# Design review of a minibinder against a copper-binding protein

The target was a copper-binding protein.

Target sequence: MLRSAGLGLAGAVAGCSGSSNGDGSGGETSGDGWAGGTNVAMTDSLKFEPETLTVNVGDTVTWKTVDSVAHSVTAYEEKLPDGAAYFASGGFDSESAARGAYPEGSVGADETYSHTFETAGEFPYFCIPHESGMRGTIVVE

Starting binder sequence: SEEWRKKFLEMYKGMGPELRKILIDYQKNGDFSPKDYLFFFFSLEGKSLKEYRELQKEDPEKFKEEVKEVAEFMLDLANQ

Here is the predicted structure of the unmutated complex.
């Protein structure tokens, strides 16, 4: 049985001229068009761009998956400022709930997740499937 | 293609602990648990979660075969 090219990903892996979704350039390291202000791009380079973003108390940060690979926005619960609201894409109330439910809460291509920061401090977060290389920080002043 | 090989290698190096455990268990057992099929496959592709659930329901055996094929490719790249 040929590698079930019906899913498309297996076809690309099998070398059927590897036509990935889009033009296959994948080199979108600049966070083209989305990064900046209170916006964070999530890229096929498996990065948050910018990695560190500084905002003011009351600001809303919006993350967008700007390429084809899905990501998550998941706060490191034990590292949040005292009294701060937890945040995770999908609306989970704890880090363990978010990790246990994934892929629930994933942010797919062109989708967004937003969180409004009401507490000053540093807010480290990560992407569940890509945690080893995909971490970021929101600095709220 | 060469571009796809580079992308898979970067994804392999950057895997979080849950995805890495899923792949290690696959390597050990030759299979995924039912929930892990969707976790693994969706981590590599940006299509909506709803669409993948529909594909899995429509032809569960074909879905399993395609996910395993990708897993074998990723493991082969990691062992080069």

Nothing was tested at the bench; every structure and every effect on binding described here was predicted by a model.

## Contacts along the binder's helices

When it came to F39N, predicted binding to the target got worse. Phe39, in binder helix 3, had rested against target Tyr102 and Pro103, and with asparagine there the binder could not be placed reliably. A small polar amide probably made a poor replacement for an aromatic side chain against those rings. The starting sequence remained the working design.

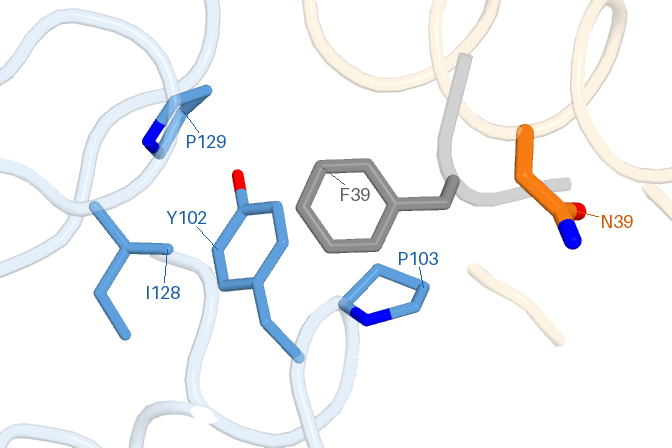
F39N laid onto the earlier pose, with the old side chain in gray, the new one in orange, and target Tyr102, Pro103, Ile128 and Pro129 in blue. Throughout, dashed lines are the polar contacts of just the one model drawn; some don't hold up in repeat predictions, and the text doesn't count them.

E10V/E18W was evaluated next, and the prediction was unfavorable. Binder Glu10 in helix 1 had only grazed target Leu46, while Glu18 in helix 2 had formed a salt bridge with target Arg99, despite lying near the target's like-charged Glu131. The design gave no dependable pose and was dropped. Losing the salt bridge was a plausible cause, but neither substitution was tested alone.

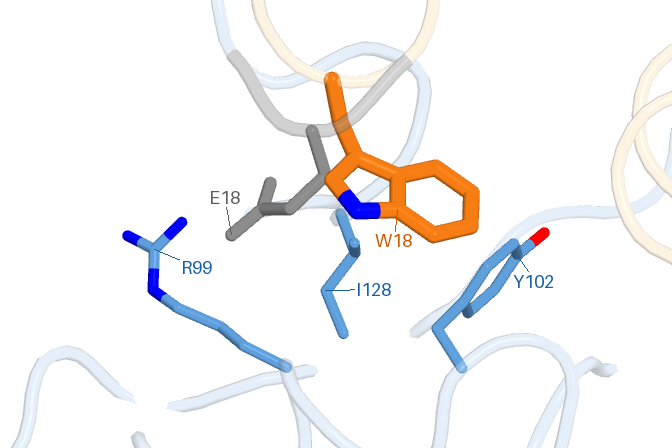
E18W beside target Arg99, Tyr102 and Ile128.

With E69V, predicted binding held about steady versus the working design. Glu69 in binder helix 5 had brushed target Arg3 and Ala10, and valine made no lasting contact, although binder Ser43 gained one with target Pro129. Position 69 seemed to contribute little, and glutamate stayed.

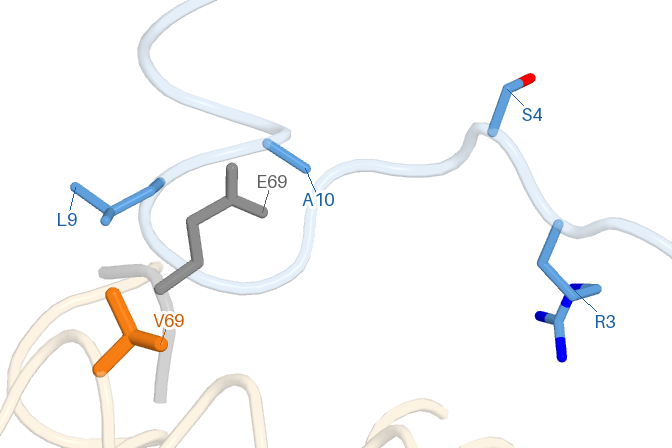
E69V with target Arg3, Ser4, Leu9 and Ala10.

Carrying M11I, the binder improved in predicted binding. Met11 in helix 1 had touched target Leu46 and Val69, whereas isoleucine kept only Leu46. Binder Phe42 gained a backbone hydrogen bond to target Tyr102, and binder Met15 lost one to target Ser132. A compact, less flexible hydrophobic side chain may have fitted this patch better. M11I entered the working design.

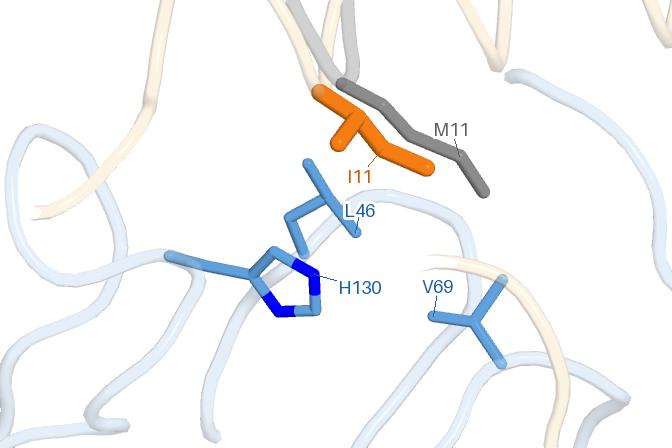
M11I with target Leu46, Val69 and His130.

## Binder helix 1 and the target loop around His130

As for G14K, modelled binding got far worse. Gly14, at the end of binder helix 1, had shared a backbone hydrogen bond with target Ser132, and the lysine design had no trustworthy pose. Lysine may have been hard to accommodate in this particular sequence background, though the contacts did not show why. The working design was unchanged.

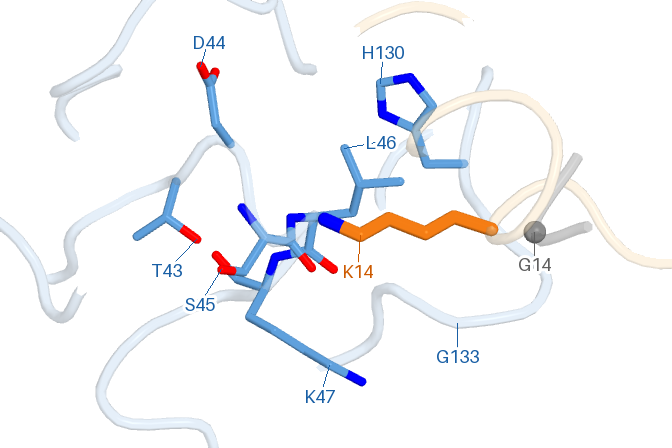
G14K laid onto the earlier pose, with target Asp44, Ser45, Leu46, Lys47, His130 and Gly133.

M15W/S43H was assessed, and the computed verdict was strongly unfavorable. Met15, in a binder loop, had lightly touched target Pro129, Glu131 and Ser132, and Ser43 in binder helix 3 had made a backbone hydrogen bond to target His130. No convincing complex emerged, and the pair was set aside. Either larger side chain could have crowded this target loop.

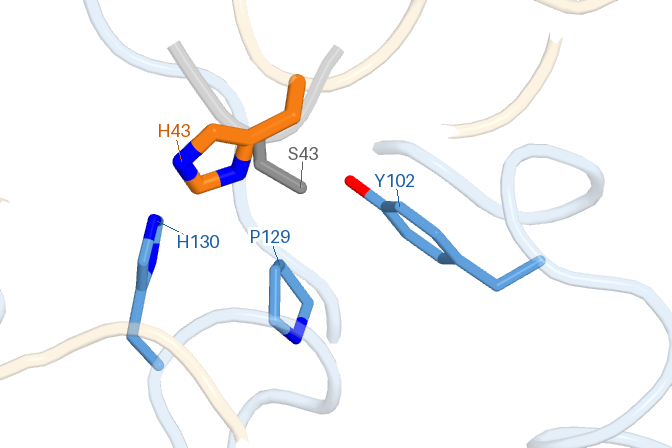
S43H laid onto the earlier pose, with target Tyr102, Pro129 and His130.

With R5H, predicted binding deteriorated versus the working design. Arg5 in binder helix 1 had no persistent target contact, yet histidine left the binder's placement uncertain. The contacts did not explain this result, and arginine was retained.

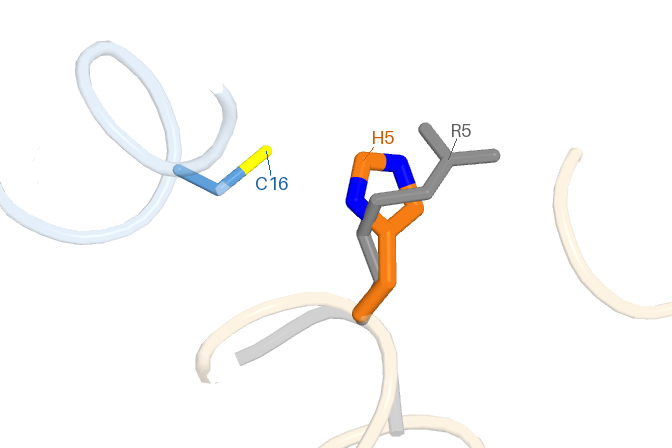
R5H laid onto the earlier pose, with target Cys16.

## The target's Pro103 and Pro129 loops and binder helix 5

Carrying F42V, the binder was predicted to bind better. Phe42 in helix 3 had lain against target Pro103 and made a backbone hydrogen bond to target Tyr102; valine kept only the Pro103 contact. Binder Glu45 gained a backbone hydrogen bond with target Ala70. Binder Phe39 traded target Ile128 for Pro103, which binder Leu38 no longer touched. The smaller side chain may have let the neighboring backbone settle closer, and F42V was carried forward.

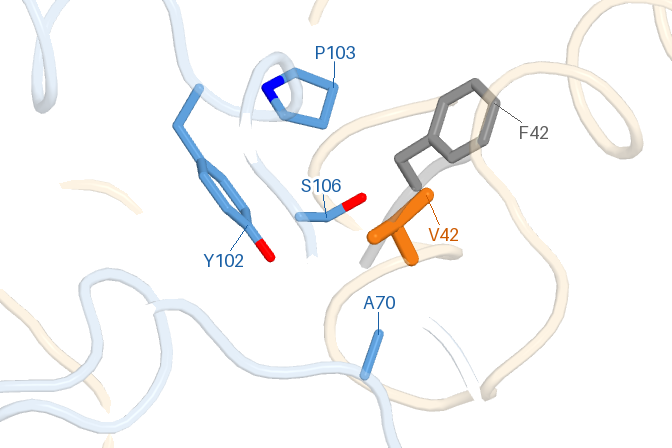
F42V with target Ala70, Tyr102, Pro103 and Ser106.

When it came to F63I, computed binding got worse. Phe63 in binder helix 5 had no stable target contact in the working design. Isoleucine just reached target Leu7, and binder Leu38 regained target Pro103. Those gains did not account for the decline, and phenylalanine stayed.

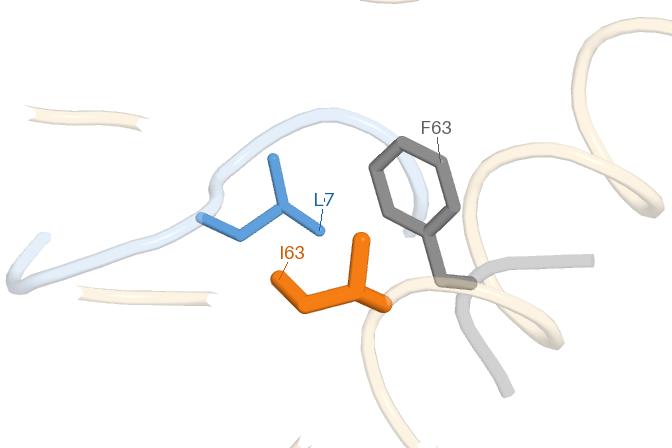
F63I near target Leu7.

G16S was evaluated, and the prediction was strongly unfavorable. Gly16, in the loop between binder helices 1 and 2, had hydrogen-bonded backbone to backbone with target Pro129. The serine design could not be positioned with confidence and was dropped. This turn may have needed glycine's conformational freedom, or lacked room for a side chain.

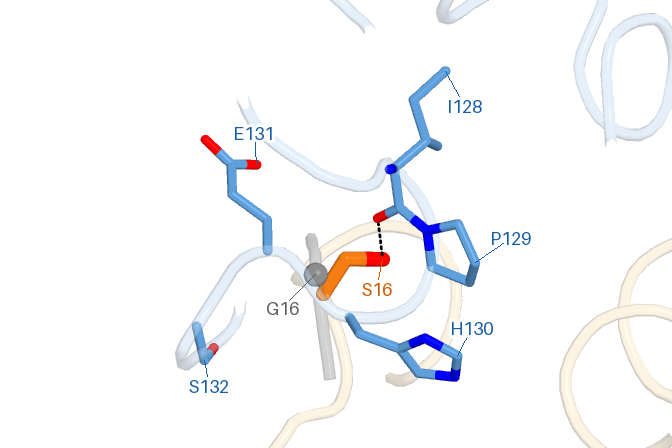
G16S with the target loop from Ile128 to Ser132.

With V42H, modelled binding fell below that of the working design. Where binder Val42 had touched only target Pro103, histidine also reached Ala70 and hydrogen-bonded to Ser106. Binder Lys7 gained a salt bridge with target Asp44, and binder Glu66 a hydrogen bond to the target Leu9 backbone. However, binder Ser43 lost target Pro129, and binder Glu45 lost its backbone bond with target Ala70. As with phenylalanine, a ring here may have held the neighboring backbone away. Valine stayed.

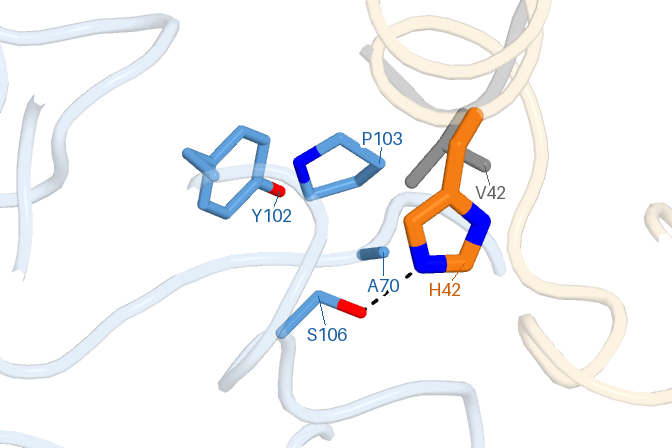
V42H with target Ala70, Tyr102, Pro103 and Ser106.

Carrying V70M, the binder improved in expected binding. Neither valine nor methionine at this helix 5 position touched the target consistently, and binder Pro17 lost its contact with target Glu131. The interface offered no explanation for the gain. V70M joined the working design.

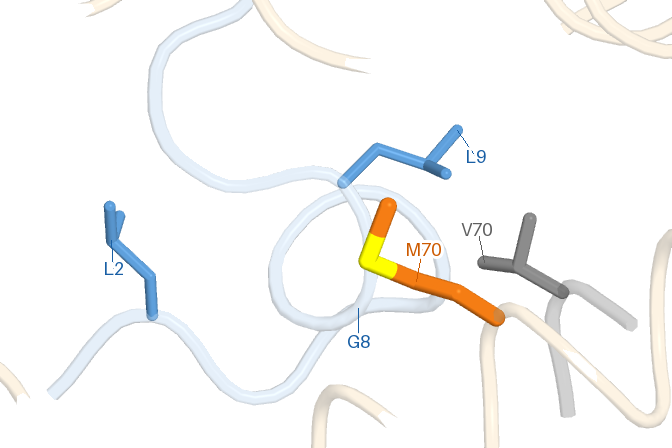
V70M with target Leu2, Gly8 and Leu9.

## The target's Leu46 patch and the binder's helix 3–4 region

As for G14K/S48P, predicted binding got better. Binder Lys14 kept glycine's backbone bond with target Ser132, added one with Glu131, hydrogen-bonded to the Ser45 backbone and lay against Leu46 and Gly133, despite the target's nearby Lys47. In the binder loop after helix 3, Pro48 sat against target Glu111, which Ser48 had only skimmed. Binder Pro17 also recovered target Glu131.

Both substitutions were kept. Since G14K alone had fared much worse earlier, its effect appeared to depend on context. Proline may have stiffened its loop, but F42V and V70M had also arrived in between, so the reversal could not be assigned to S48P.

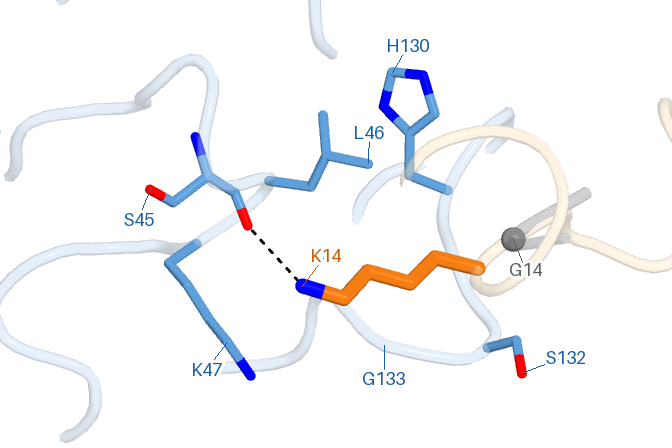
G14K with target Ser45, Leu46, Lys47, His130, Ser132 and Gly133.

F41L/G46I was assessed, and the computed call was strongly unfavorable. Gly46, in the same binder loop, had made backbone hydrogen bonds with target Ser68 and Ala109; in a shifted pose, isoleucine met target Leu9 instead. In binder helix 3, Leu41 reached target Leu7, where Phe41 had made no regular contact. Binder Trp4 and Met70 gained target Leu9 and Leu7, respectively, while binder Ile11 lost target His130 and binder Pro48 lost target Glu111. Hydrophobic contacts near the target's N-terminus apparently could not replace the backbone pairing, though neither substitution was isolated. Both were dropped.

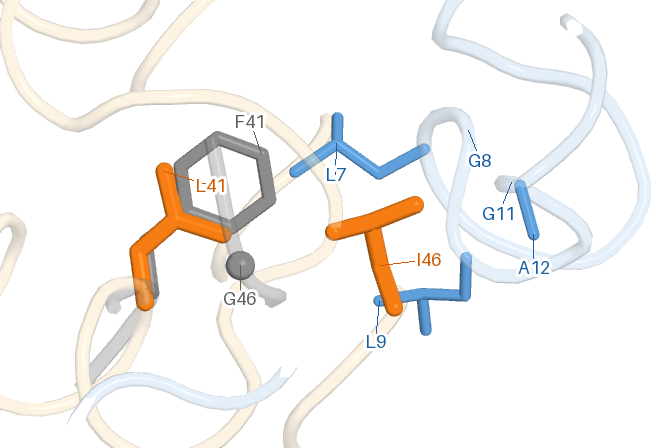
F41L/G46I, with the old binder laid onto the new pose beside target Leu7, Gly8, Leu9, Gly11 and Ala12.

With I11F, predicted binding deteriorated sharply. Binder Ile11 had by then contacted both Leu46 and His130 of the target, and phenylalanine retained only His130. Binder Lys7 lost target Val69, while binder Trp4 gained target Leu9. The ring was probably too bulky for a site that accepted methionine and preferred isoleucine, which stayed.

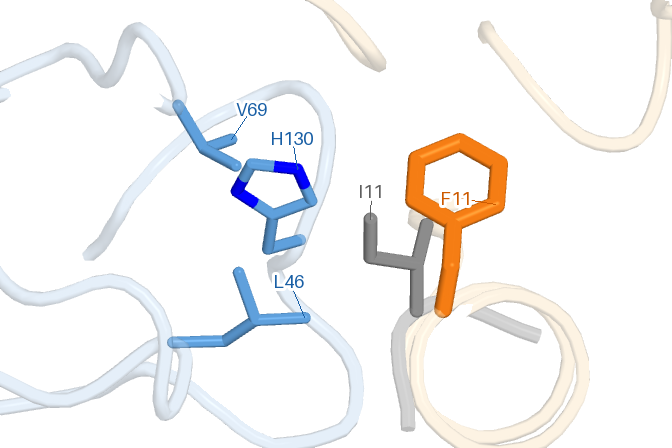
I11F with target Leu46, Val69 and His130.

Carrying L49T, the binder was severely impaired in modelled binding. Leu49 in helix 4 had leaned on target Pro103 and Glu104, and the threonine design yielded no reliable arrangement. A shorter, more polar side chain presumably could not cover that surface, and leucine was kept.

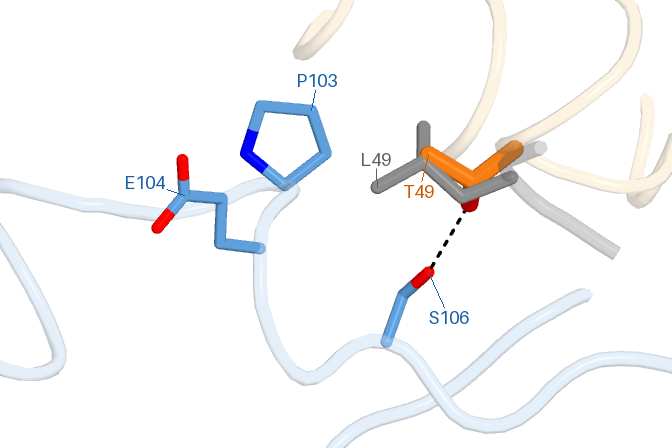
L49T with target Pro103, Glu104 and Ser106.

When it came to E45K, predicted binding got better. Like glutamate, lysine at this binder loop position bonded through its backbone to target Ala70. The pose shifted, and binder Lys7 gained contact with target Asp44. Reversing the charge may have suited a target that is acidic overall, but Lys45 showed no salt bridge to confirm that. E45K entered the working design.

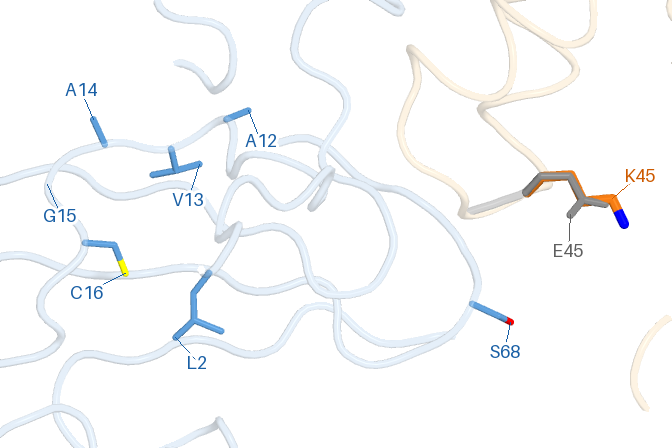
E45K with target Leu2, Ala12 to Cys16, and Ser68.

F39N was evaluated again on this working design, and the prediction was strongly unfavorable. Binder Phe39 had contacted target Tyr102 and Pro103, and asparagine once more left no credible pose. A loss in both backgrounds supported the need for a large nonpolar side chain, and phenylalanine stayed.

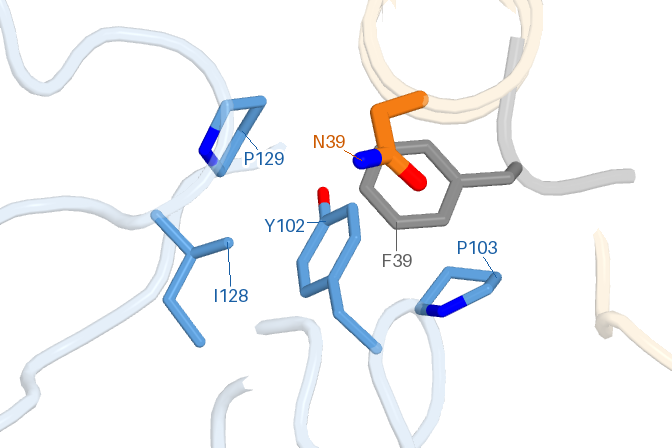
F39N with target Tyr102, Pro103, Ile128 and Pro129.

With L49A, computed binding weakened versus the working design. Alanine gave up binder Leu49's contacts with target Pro103 and Glu104, and the pose shifted, with binder Ser43 gaining target Pro129. Like threonine, alanine probably lacked the reach for this patch, and it was not kept.

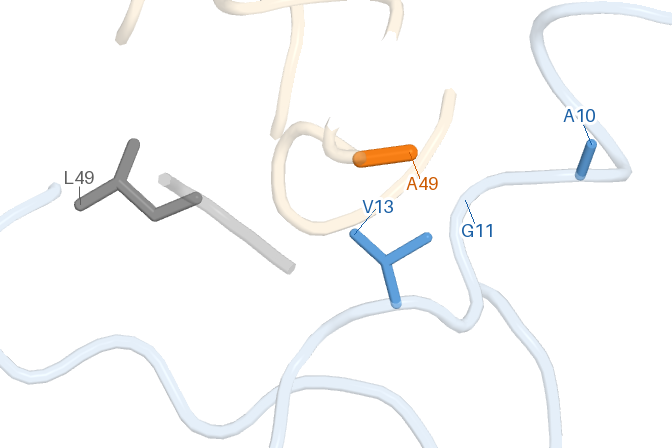
L49A, with the old binder laid onto the new pose beside target Ala10, Gly11 and Val13.

## The whole interface

The best design carried M11I/G14K/F42V/E45K/S48P/V70M. It was predicted to bind far better than the start, with a confidently modelled interface.

Final binder sequence: SEEWRKKFLEIYKKMGPELRKILIDYQKNGDFSPKDYLFFFVSLKGKPLKEYRELQKEDPEKFKEEVKEMAEFMLDLANQ

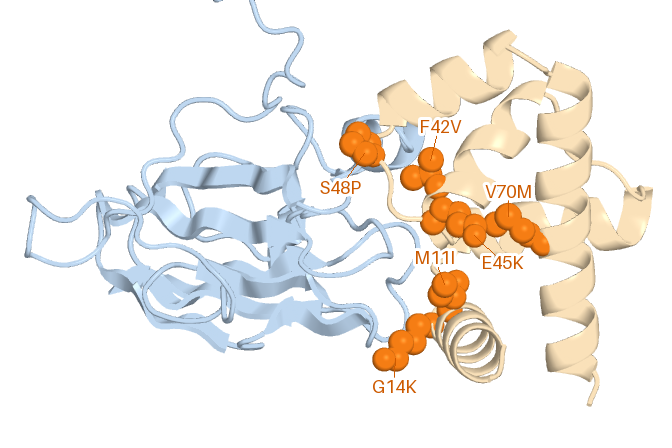
The final complex, with the target in pale blue, the binder in pale orange, and side chains that differ from the start as orange spheres.

The predictions favored close backbone pairing with the target's loops. Binder Lys14, Gly16 and Ser43 engaged the target's Pro129–Ser132 stretch, while binder Lys45 paired with target Ala70 and binder Gly46 with target Ser68 and Ala109. Salt bridges joined binder Lys7, Glu18 and Arg53 to target Asp44, Arg99 and Glu104, respectively, though none was tested in isolation.

They also favored nonpolar side chains sized to each site. Around target Pro103, that meant an aromatic ring at binder position 39, a small valine at 42 and leucine's reach at 49. Against target Leu46 and His130, it meant isoleucine at 11. Lysine was preferred to glutamate at 45, whereas Lys14 and Pro48 were supported only as a pair. Binder Arg5, Phe63 and Met70 were preferred for reasons the contacts did not reveal.

The predictions argued against replacing binder Gly16, placing rings at 11 or 42, and shortening 39 or 49. Paired substitutions gave less direct warnings against bulk at 15, 43 and 46 and against losing the acid at 18. Added contacts did not improve predicted binding when they came at the cost of the backbone pairing at binder positions 45 and 46.